The target is a peptidase S26 domain-containing protein from Actinomycetes.

Target sequence: MNRALGWAVPSVLAAGAAALAARSLLSTVTVRGGSMTPTLHHGDVLLVLRHRRRARPGRIVVVQRPDRRTGWRGPADPSGGDGWYVKRVLAAAGDPVPSWVAGDLTGDVPRGMLALRGDHPRSEDSKQWGLCPSDRMYGVVLVRLRTGDKVS

Starting minibinder sequence: GLAEAEANLGLAQRILKKTQEERADDKAHPDDPNYTEETKAKYRALIAFLKIFIALLKEYIAAERAGDGGPSPETQFKADAHTVLFKAETS

The predicted pose of the binder on its target:
Amino acid sequence: MNRALGWAVPSVLAAGAAALAARSLLSTVTVRGGSMTPTLHHGDVLLVLRHRRRARPGRIVVVQRPDRRTGWRGPADPSGGDGWYVKRVLAAAGDPVPSWVAGDLTGDVPRGMLALRGDHPRSEDSKQWGLCPSDRMYGVVLVRLRTGDKVS
Amino acid sequence: GLAEAEANLGLAQRILKKTQEERADDKAHPDDPNYTEETKAKYRALIAFLKIFIALLKEYIAAERAGDGGPSPETQFKADAHTVLFKAETS
Repeated sequence: MNRALGWAVPSVLAAGAAALAARSLLSTVTVRGGSMTPTLHHGDVLLVLRHRRRARPGRIVVVQRPDRRTGWRGPADPSGGDGWYVKRVLAAAGDPVPSWVAGDLTGDVPRGMLALRGDHPRSEDSKQWGLCPSDRMYGVVLVRLRTGDKVS
Repeated sequence: GLAEAEANLGLAQRILKKTQEERADDKAHPDDPNYTEETKAKYRALIAFLKIFIALLKEYIAAERAGDGGPSPETQFKADAHTVLFKAETS
């Protein structure tokens, strides 16, 4: 009896099932703009773990951009609306609300809310828009797959 | 080639580590309504796939360093790597 043949069939089937699961959880996102410089640059390709509605401080997340009129108020747009932000989580539920978050908020970040900030000082983020509801999350950035092409 | 396989190994190991960190964070919040049995199963499958992929990369790298360049594992490795790490969908 060839033990290698006995392992080959289950291993191939397990790999196929795992690949299908990976396709359901992973996506790529290309960074646009400079709000995350110097950490991320325009054109960087990120691997994103989808279907996440929570993120610890320090994580980089992809969220729906705020509506120009209502900000992050109102319901999430299932289609993604006006596009996506890539920002860092600085505070999450249970953390003190940072003083720089718009809205003169005190106390702790409520459940289902995030304080977001880009790494670039001039990023548009929770400094202007207040706390972001976590239902606007597309996902959490796992890694940068590729740096953007150098443009000179 | 060997350099590409080693770079892919490093990348796969980082992805596995980050995925495990996100799973651990989700496990720490079991009352989260988005932490369903389907989500748990998908984490298990993704982590299992990454571990299998890493093991295959390590076997391929070891074979290349020993000069045993059988083509079959290399062909399957490239197909699996492209399937997992790069999806055509973009933002």

All structures and effects on binding described here are predicted by a model, not measured in a laboratory.

## Trial 1: Arg14His

What does Arg14His, in the binder's first helix, do to the starting design, the first parent?

Result: The variant is less likely to bind, by the model. Arg14 only grazes target Val143, whereas histidine rests against it and the binder shifts position. The closer contact does not explain the loss.

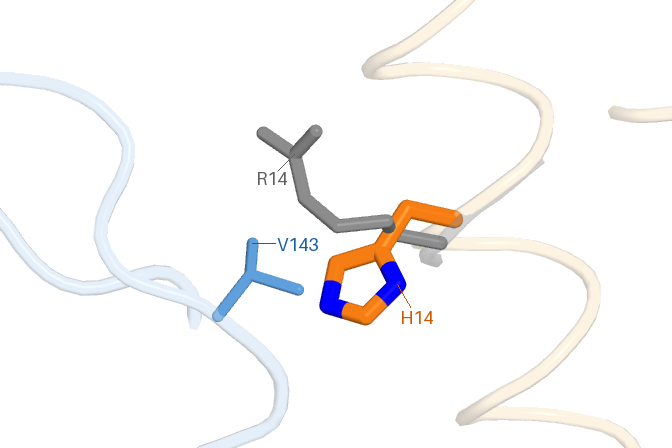
Arg14His beside target Val143, with the old side chain in gray, the new one in orange and the target's residues in blue. Throughout, dashed lines are the polar contacts of just the one model drawn; the text goes by what most predictions agree on, which may be fewer bonds.

## Trial 2: Asp26Glu

How does Asp26Glu, a longer acid in the first helix, fare?

Result: It is a predicted loss. Asp26 forms salt bridges with target Arg52 and Arg54, while glutamate lies against Arg52 and pairs with it alone. The charge is the same, so the shorter acid probably sits better between these arginines.

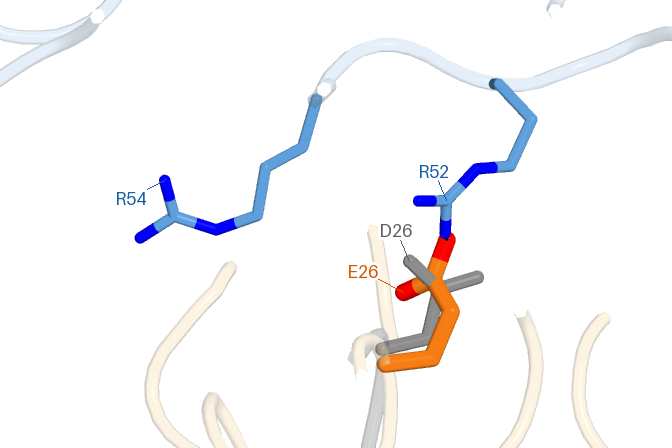
Asp26Glu with target Arg52 and Arg54.

## Trial 3: Leu11Ala

What happens when Leu11Ala shortens a side chain in the first helix?

Result: The model makes binding less likely. Leu11 leans on target Leu145, but alanine holds no consistent contact. A lone methyl group seems too short to reach this nonpolar part of the target's strand.

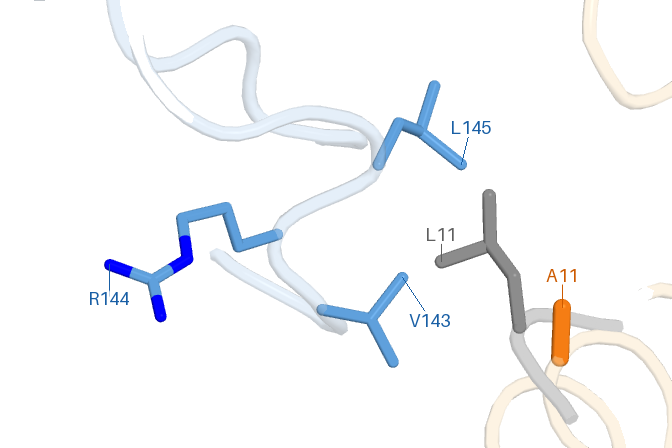
Leu11Ala with target Val143, Arg144 and Leu145.

## Trial 4: Phe49Val

What comes of Phe49Val in the second helix?

Result: A predicted loss follows. Phe49 covers Ala18 and Ala19 on the target's helix, and valine reaches only Ala18. Alanines leave room for a bulky partner, which the ring presumably fills better. Binder Leu11 picks up target Val143, apparently without making up the difference.

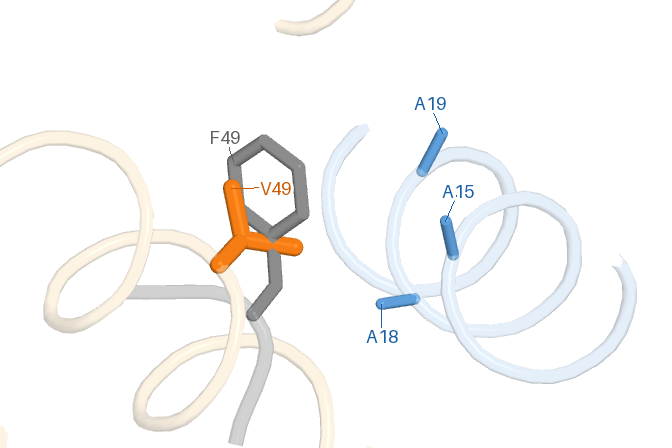
Phe49Val with target Ala15, Ala18 and Ala19.

## Trial 5: Asp32Glu

What is the effect of Asp32Glu, in the loop after the first helix?

Result: Predicted binding is about the same. The pose moves, but glutamate keeps the salt bridge to target Arg54 and also lies against that residue. This loop appears to accommodate either acid. The parent keeps Asp32.

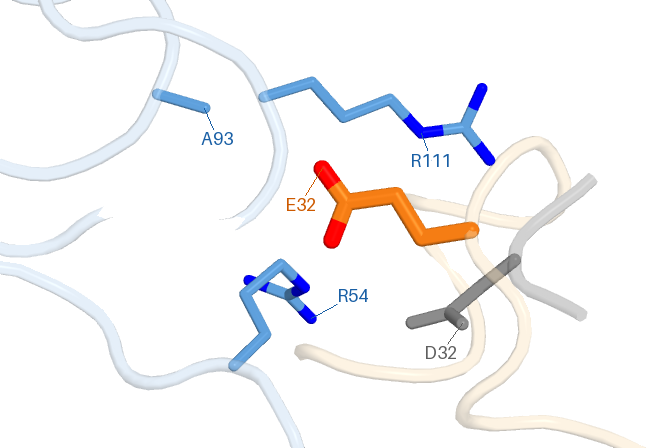
Asp32Glu with target Arg54, Ala93 and Arg111.

## Trial 6: Ile15Asp

How does the design respond to Ile15Asp in the first helix?

Result: It is far less likely to bind, by the model. Ile15 nestles against target Leu47 and Val143. The variant cannot be placed reliably, so its contacts are unknown. A likely cause is the cost of stripping water from a charged group to set it against nonpolar side chains.

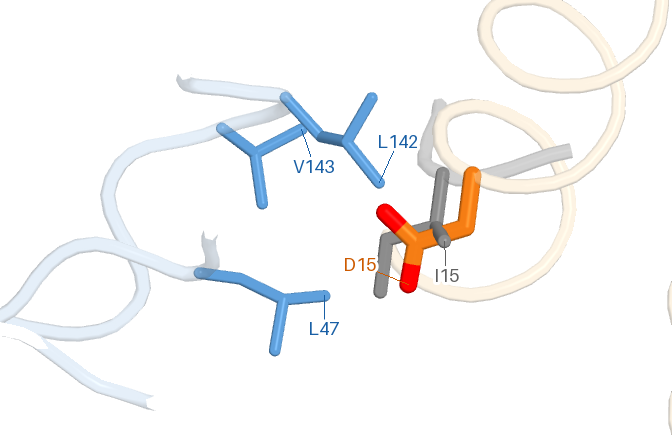
Ile15Asp, with the variant laid onto the parent's pose, near target Leu47, Leu142 and Val143.

## Trial 7: Thr19Tyr

What follows when Thr19Tyr adds an aromatic ring to the first helix?

Result: The predicted loss is large. Thr19 just brushes target Leu142, and with tyrosine the model finds no dependable arrangement of the complex. There may be too little room for a ring between the binder's helix and the target's strands.

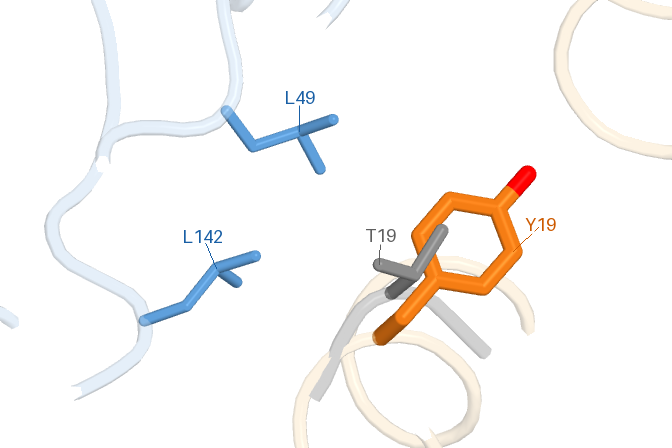
Thr19Tyr with target Leu49 and Leu142.

## Trial 8: Glu22Leu

How does Glu22Leu, a nonpolar swap in the first helix, turn out?

Result: Binding becomes less likely in the model. Glu22 lies against target Leu49, Arg52 and Arg59, forming salt bridges with the arginines. The variant's placement is uncertain, but leucine cannot pair with a charge, which plausibly accounts for the loss.

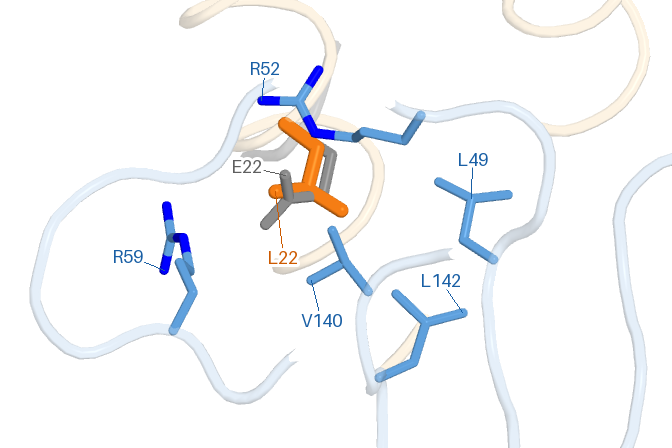
Glu22Leu with target Leu49, Arg52, Arg59, Val140 and Leu142.

## Trial 9: Lys18Arg

What does Lys18Arg, which keeps a positive charge in the first helix, change?

Result: It brings a large predicted gain and becomes the parent. Lys18 rests on target Leu142. Arginine keeps that contact and adds hydrogen bonds to the backbone of target Val141 and Leu142. Its broad guanidinium group suits backbone carbonyls, and these bonds seem to outweigh any repulsion from nearby target Arg59.

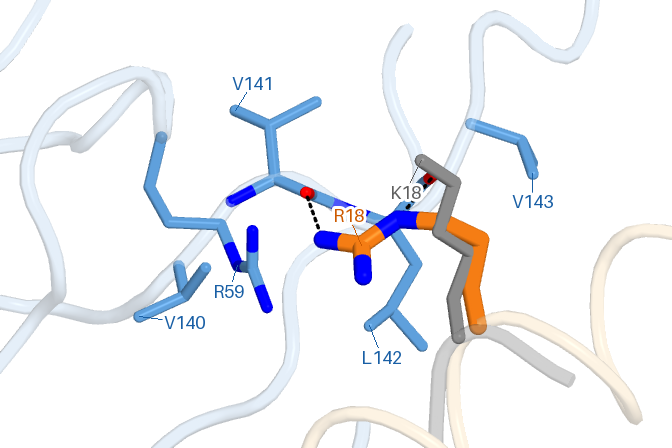
Lys18Arg with target Arg59 and Val140 through Val143.

## Trial 10: Arg18Leu

What does Arg18Leu do at the same position?

Result: The model makes the variant far less likely to bind, so Arg18 stays. Leucine still touches target Leu142 and removes the like charge beside target Arg59, but the backbone hydrogen bonds vanish. The pose shifts: binder Glu21 gains salt bridges to target Arg56 and Arg59, while binder Glu22 stops packing against Arg59. Together with lysine, this suggests that hydrogen bonding is what sets arginine apart.

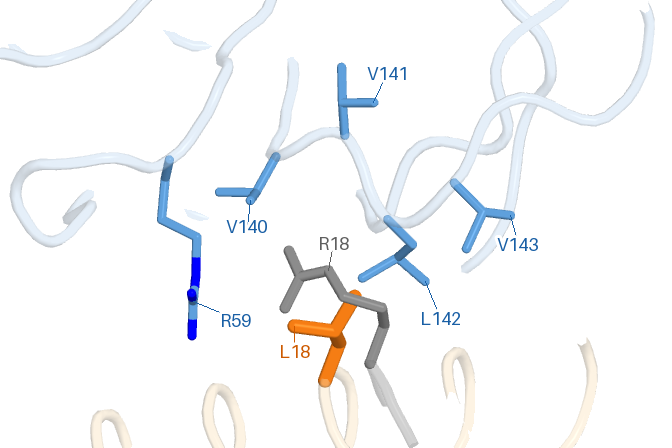
Arg18Leu with target Arg59 and Val140 through Val143.

## Trial 11: Glu89Leu

How does Glu89Leu, near the end of the third helix, fare?

Result: This is a predicted gain, and Leu89 joins Arg18 in the parent. Glu89 has no lasting contact, whereas leucine settles against target Ala19, Ala22 and Arg23, probably because it suits the alanines and the arginine's hydrocarbon stem. The binder also repositions: its Asn34, Tyr43 and Ala45 meet target His51, Leu25 and Ala18, respectively, and its Phe49 leaves Ala18.

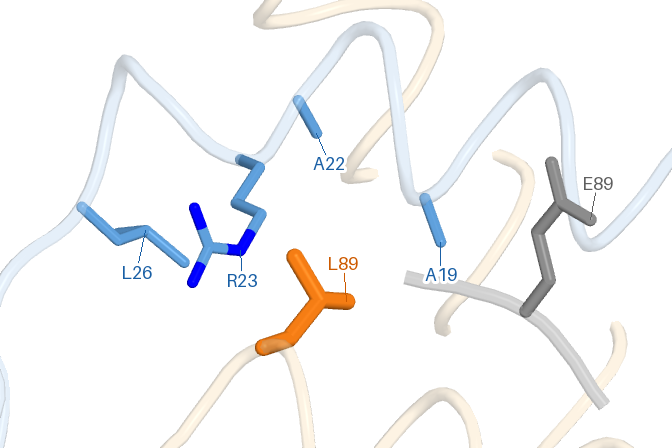
Glu89Leu, with the earlier binder laid onto the variant's pose, near target Ala19, Ala22, Arg23 and Leu26.

## Trial 12: Phe77Leu

What is the effect of Phe77Leu in the third helix?

Result: The prediction is essentially level, and the parent stands. Phe77 contacts target Val12, while leucine contacts target Ala8. One nonpolar contact seems to substitute for the other.

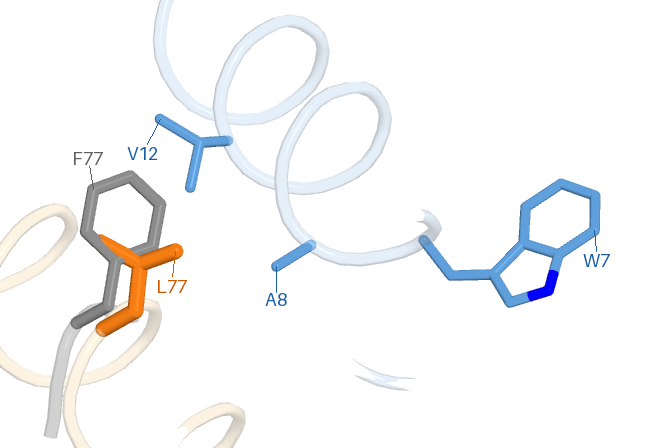
Phe77Leu with target Trp7, Ala8 and Val12.

## Trial 13: Ala81Glu

What happens when Ala81Glu adds a charge to the third helix?

Result: The variant is about as likely to bind, by the model, and is not carried forward. Both residues touch target Val12. Glutamate may make that contact with its stem while leaving its charge in water.

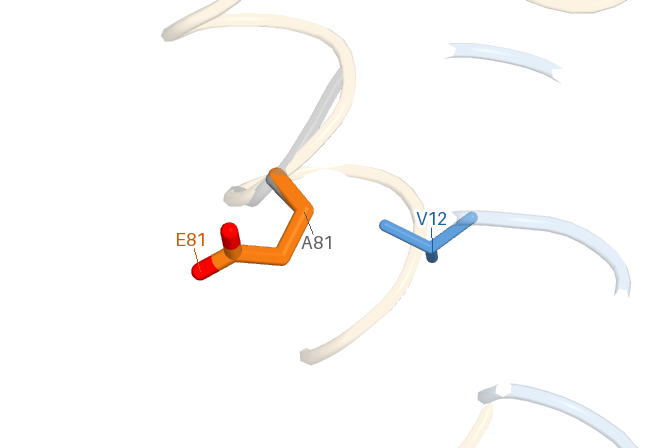
Ala81Glu with target Val12.

## Trial 14: Lys78Ala

What comes of Lys78Ala, also in the third helix?

Result: There is no clear predicted change, so Lys78 remains. Lysine lies against target Ala8, whereas alanine only skims target Val12. Binder Glu74 gains contact with target Ala4 and Leu5, which may compensate.

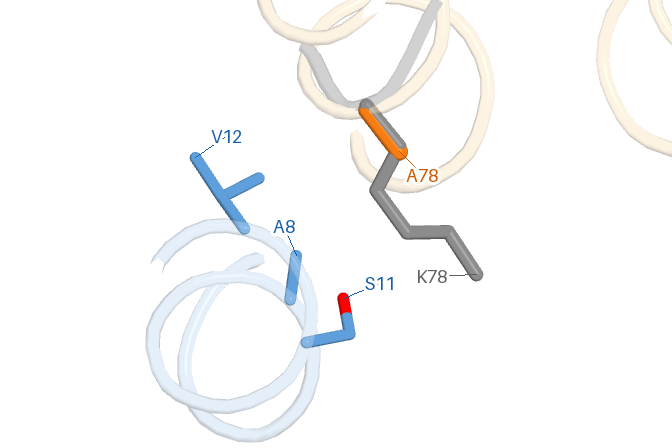
Lys78Ala with target Ala8, Ser11 and Val12.

## Trial 15: Asn34Asp

How does Asn34Asp, in the loop after the first helix, turn out?

Result: Predicted binding holds steady, and the parent is unchanged. Asn34 touches target His51. Aspartate keeps this contact, adds target Arg52 and hydrogen-bonds to the backbone of target Arg53, while binder Asp26 also packs against Arg52. The contacts do not explain why no gain follows.

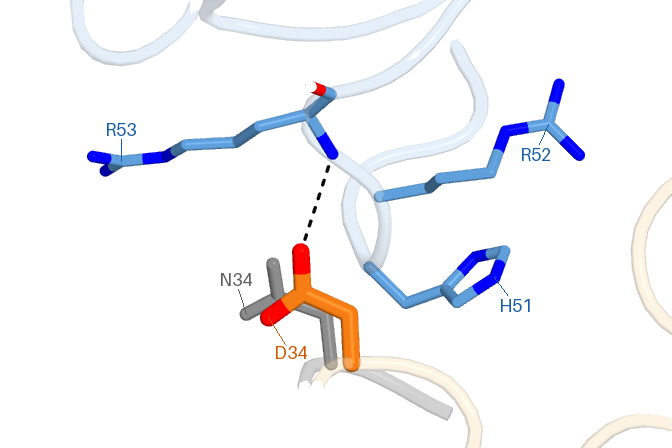
Asn34Asp with target His51, Arg52 and Arg53.

## Trial 16: Leu11Lys

How does the design respond to Leu11Lys in the first helix?

Result: The model sees neither gain nor loss, and Leu11 stays. Leucine sits against target Leu145, which lysine only grazes. Binder Phe77 and Leu89 reach target Leu5 and Leu26, respectively, while binder Leu85 and Leu89 leave target Ala19. Lysine's long stem may partly replace leucine where alanine cannot, although those trials have different parents.

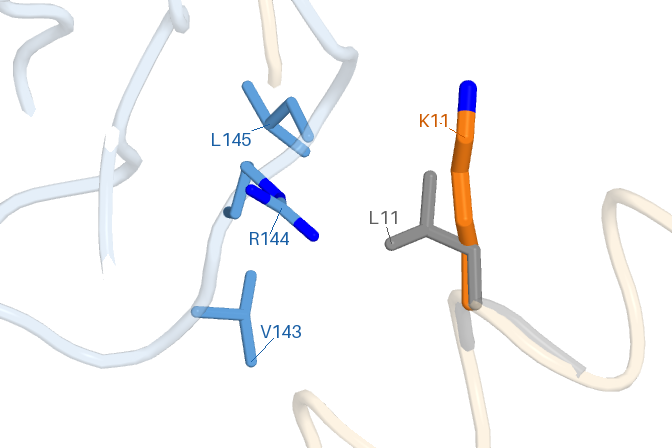
Leu11Lys with target Val143, Arg144 and Leu145.

## Trial 17: Asn34Trp

What follows when Asn34Trp puts a large ring in the binder's loop?

Result: Binding is about equally likely in the model, so the edit is not kept. Asparagine meets only target His51, while tryptophan spans His51, Arg52 and Arg53. Binder Asp26 packs against target Arg52 and binder Leu89 against target Leu26, but binder Leu85 and Leu89 lose target Ala19. As with aspartate, wider contact here seems to add little.

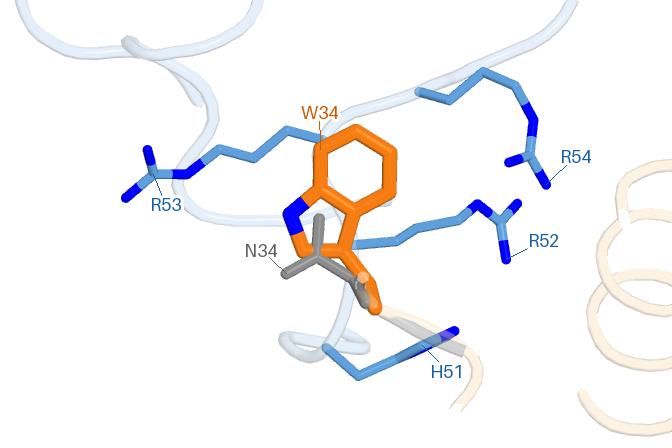
Asn34Trp with target His51, Arg52, Arg53 and Arg54.

## What the target wants

The best design of the series carries Lys18Arg/Glu89Leu. By the model, it is far more likely to bind than the starting design, and its interface is predicted with confidence.

Final sequence: GLAEAEANLGLAQRILKRTQEERADDKAHPDDPNYTEETKAKYRALIAFLKIFIALLKEYIAAERAGDGGPSPETQFKADAHTVLFKALTS

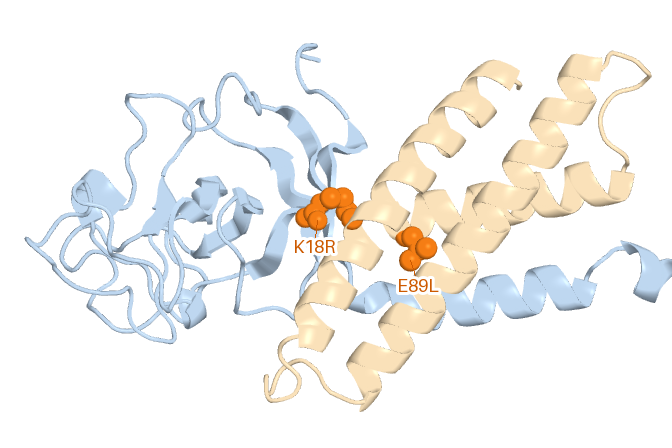
The whole final complex, with the target in pale blue, the binder in pale orange and the Lys18Arg/Glu89Leu side chains as orange spheres.

Along the target's strands, the predictions favor nonpolar packing combined with backbone hydrogen bonds. Binder Ile15 covers target Leu47 and Val143, and binder Arg18 bonds to the backbone of target Val141 and Leu142, faring far better than lysine or leucine. Binder position 11, beside target Leu145, appears to need some length, with either leucine or lysine serving.

Around target Arg52, Arg54 and Arg59, the predictions favor acids. Binder Glu22, Asp25, Asp26 and Asp32 supply the salt bridges, although no trial tests Asp25. Position 26 prefers aspartate, while position 32 accepts either acid.

On the target's alanine-rich helix, the predictions favor sizeable nonpolar side chains, namely binder Phe49 and Leu89. Binder Tyr43, Leu46 and Leu85 also contact this region but are untested. The edits tried at binder positions 77, 78 and 81, and at loop position 34, make little predicted difference.

The predictions argue most strongly against aspartate at binder position 15, leucine at 18 and a bulky tyrosine at 19. They also disfavor shrinking Leu11 or Phe49, replacing Glu22 with leucine, lengthening Asp26 and exchanging Arg14 for histidine.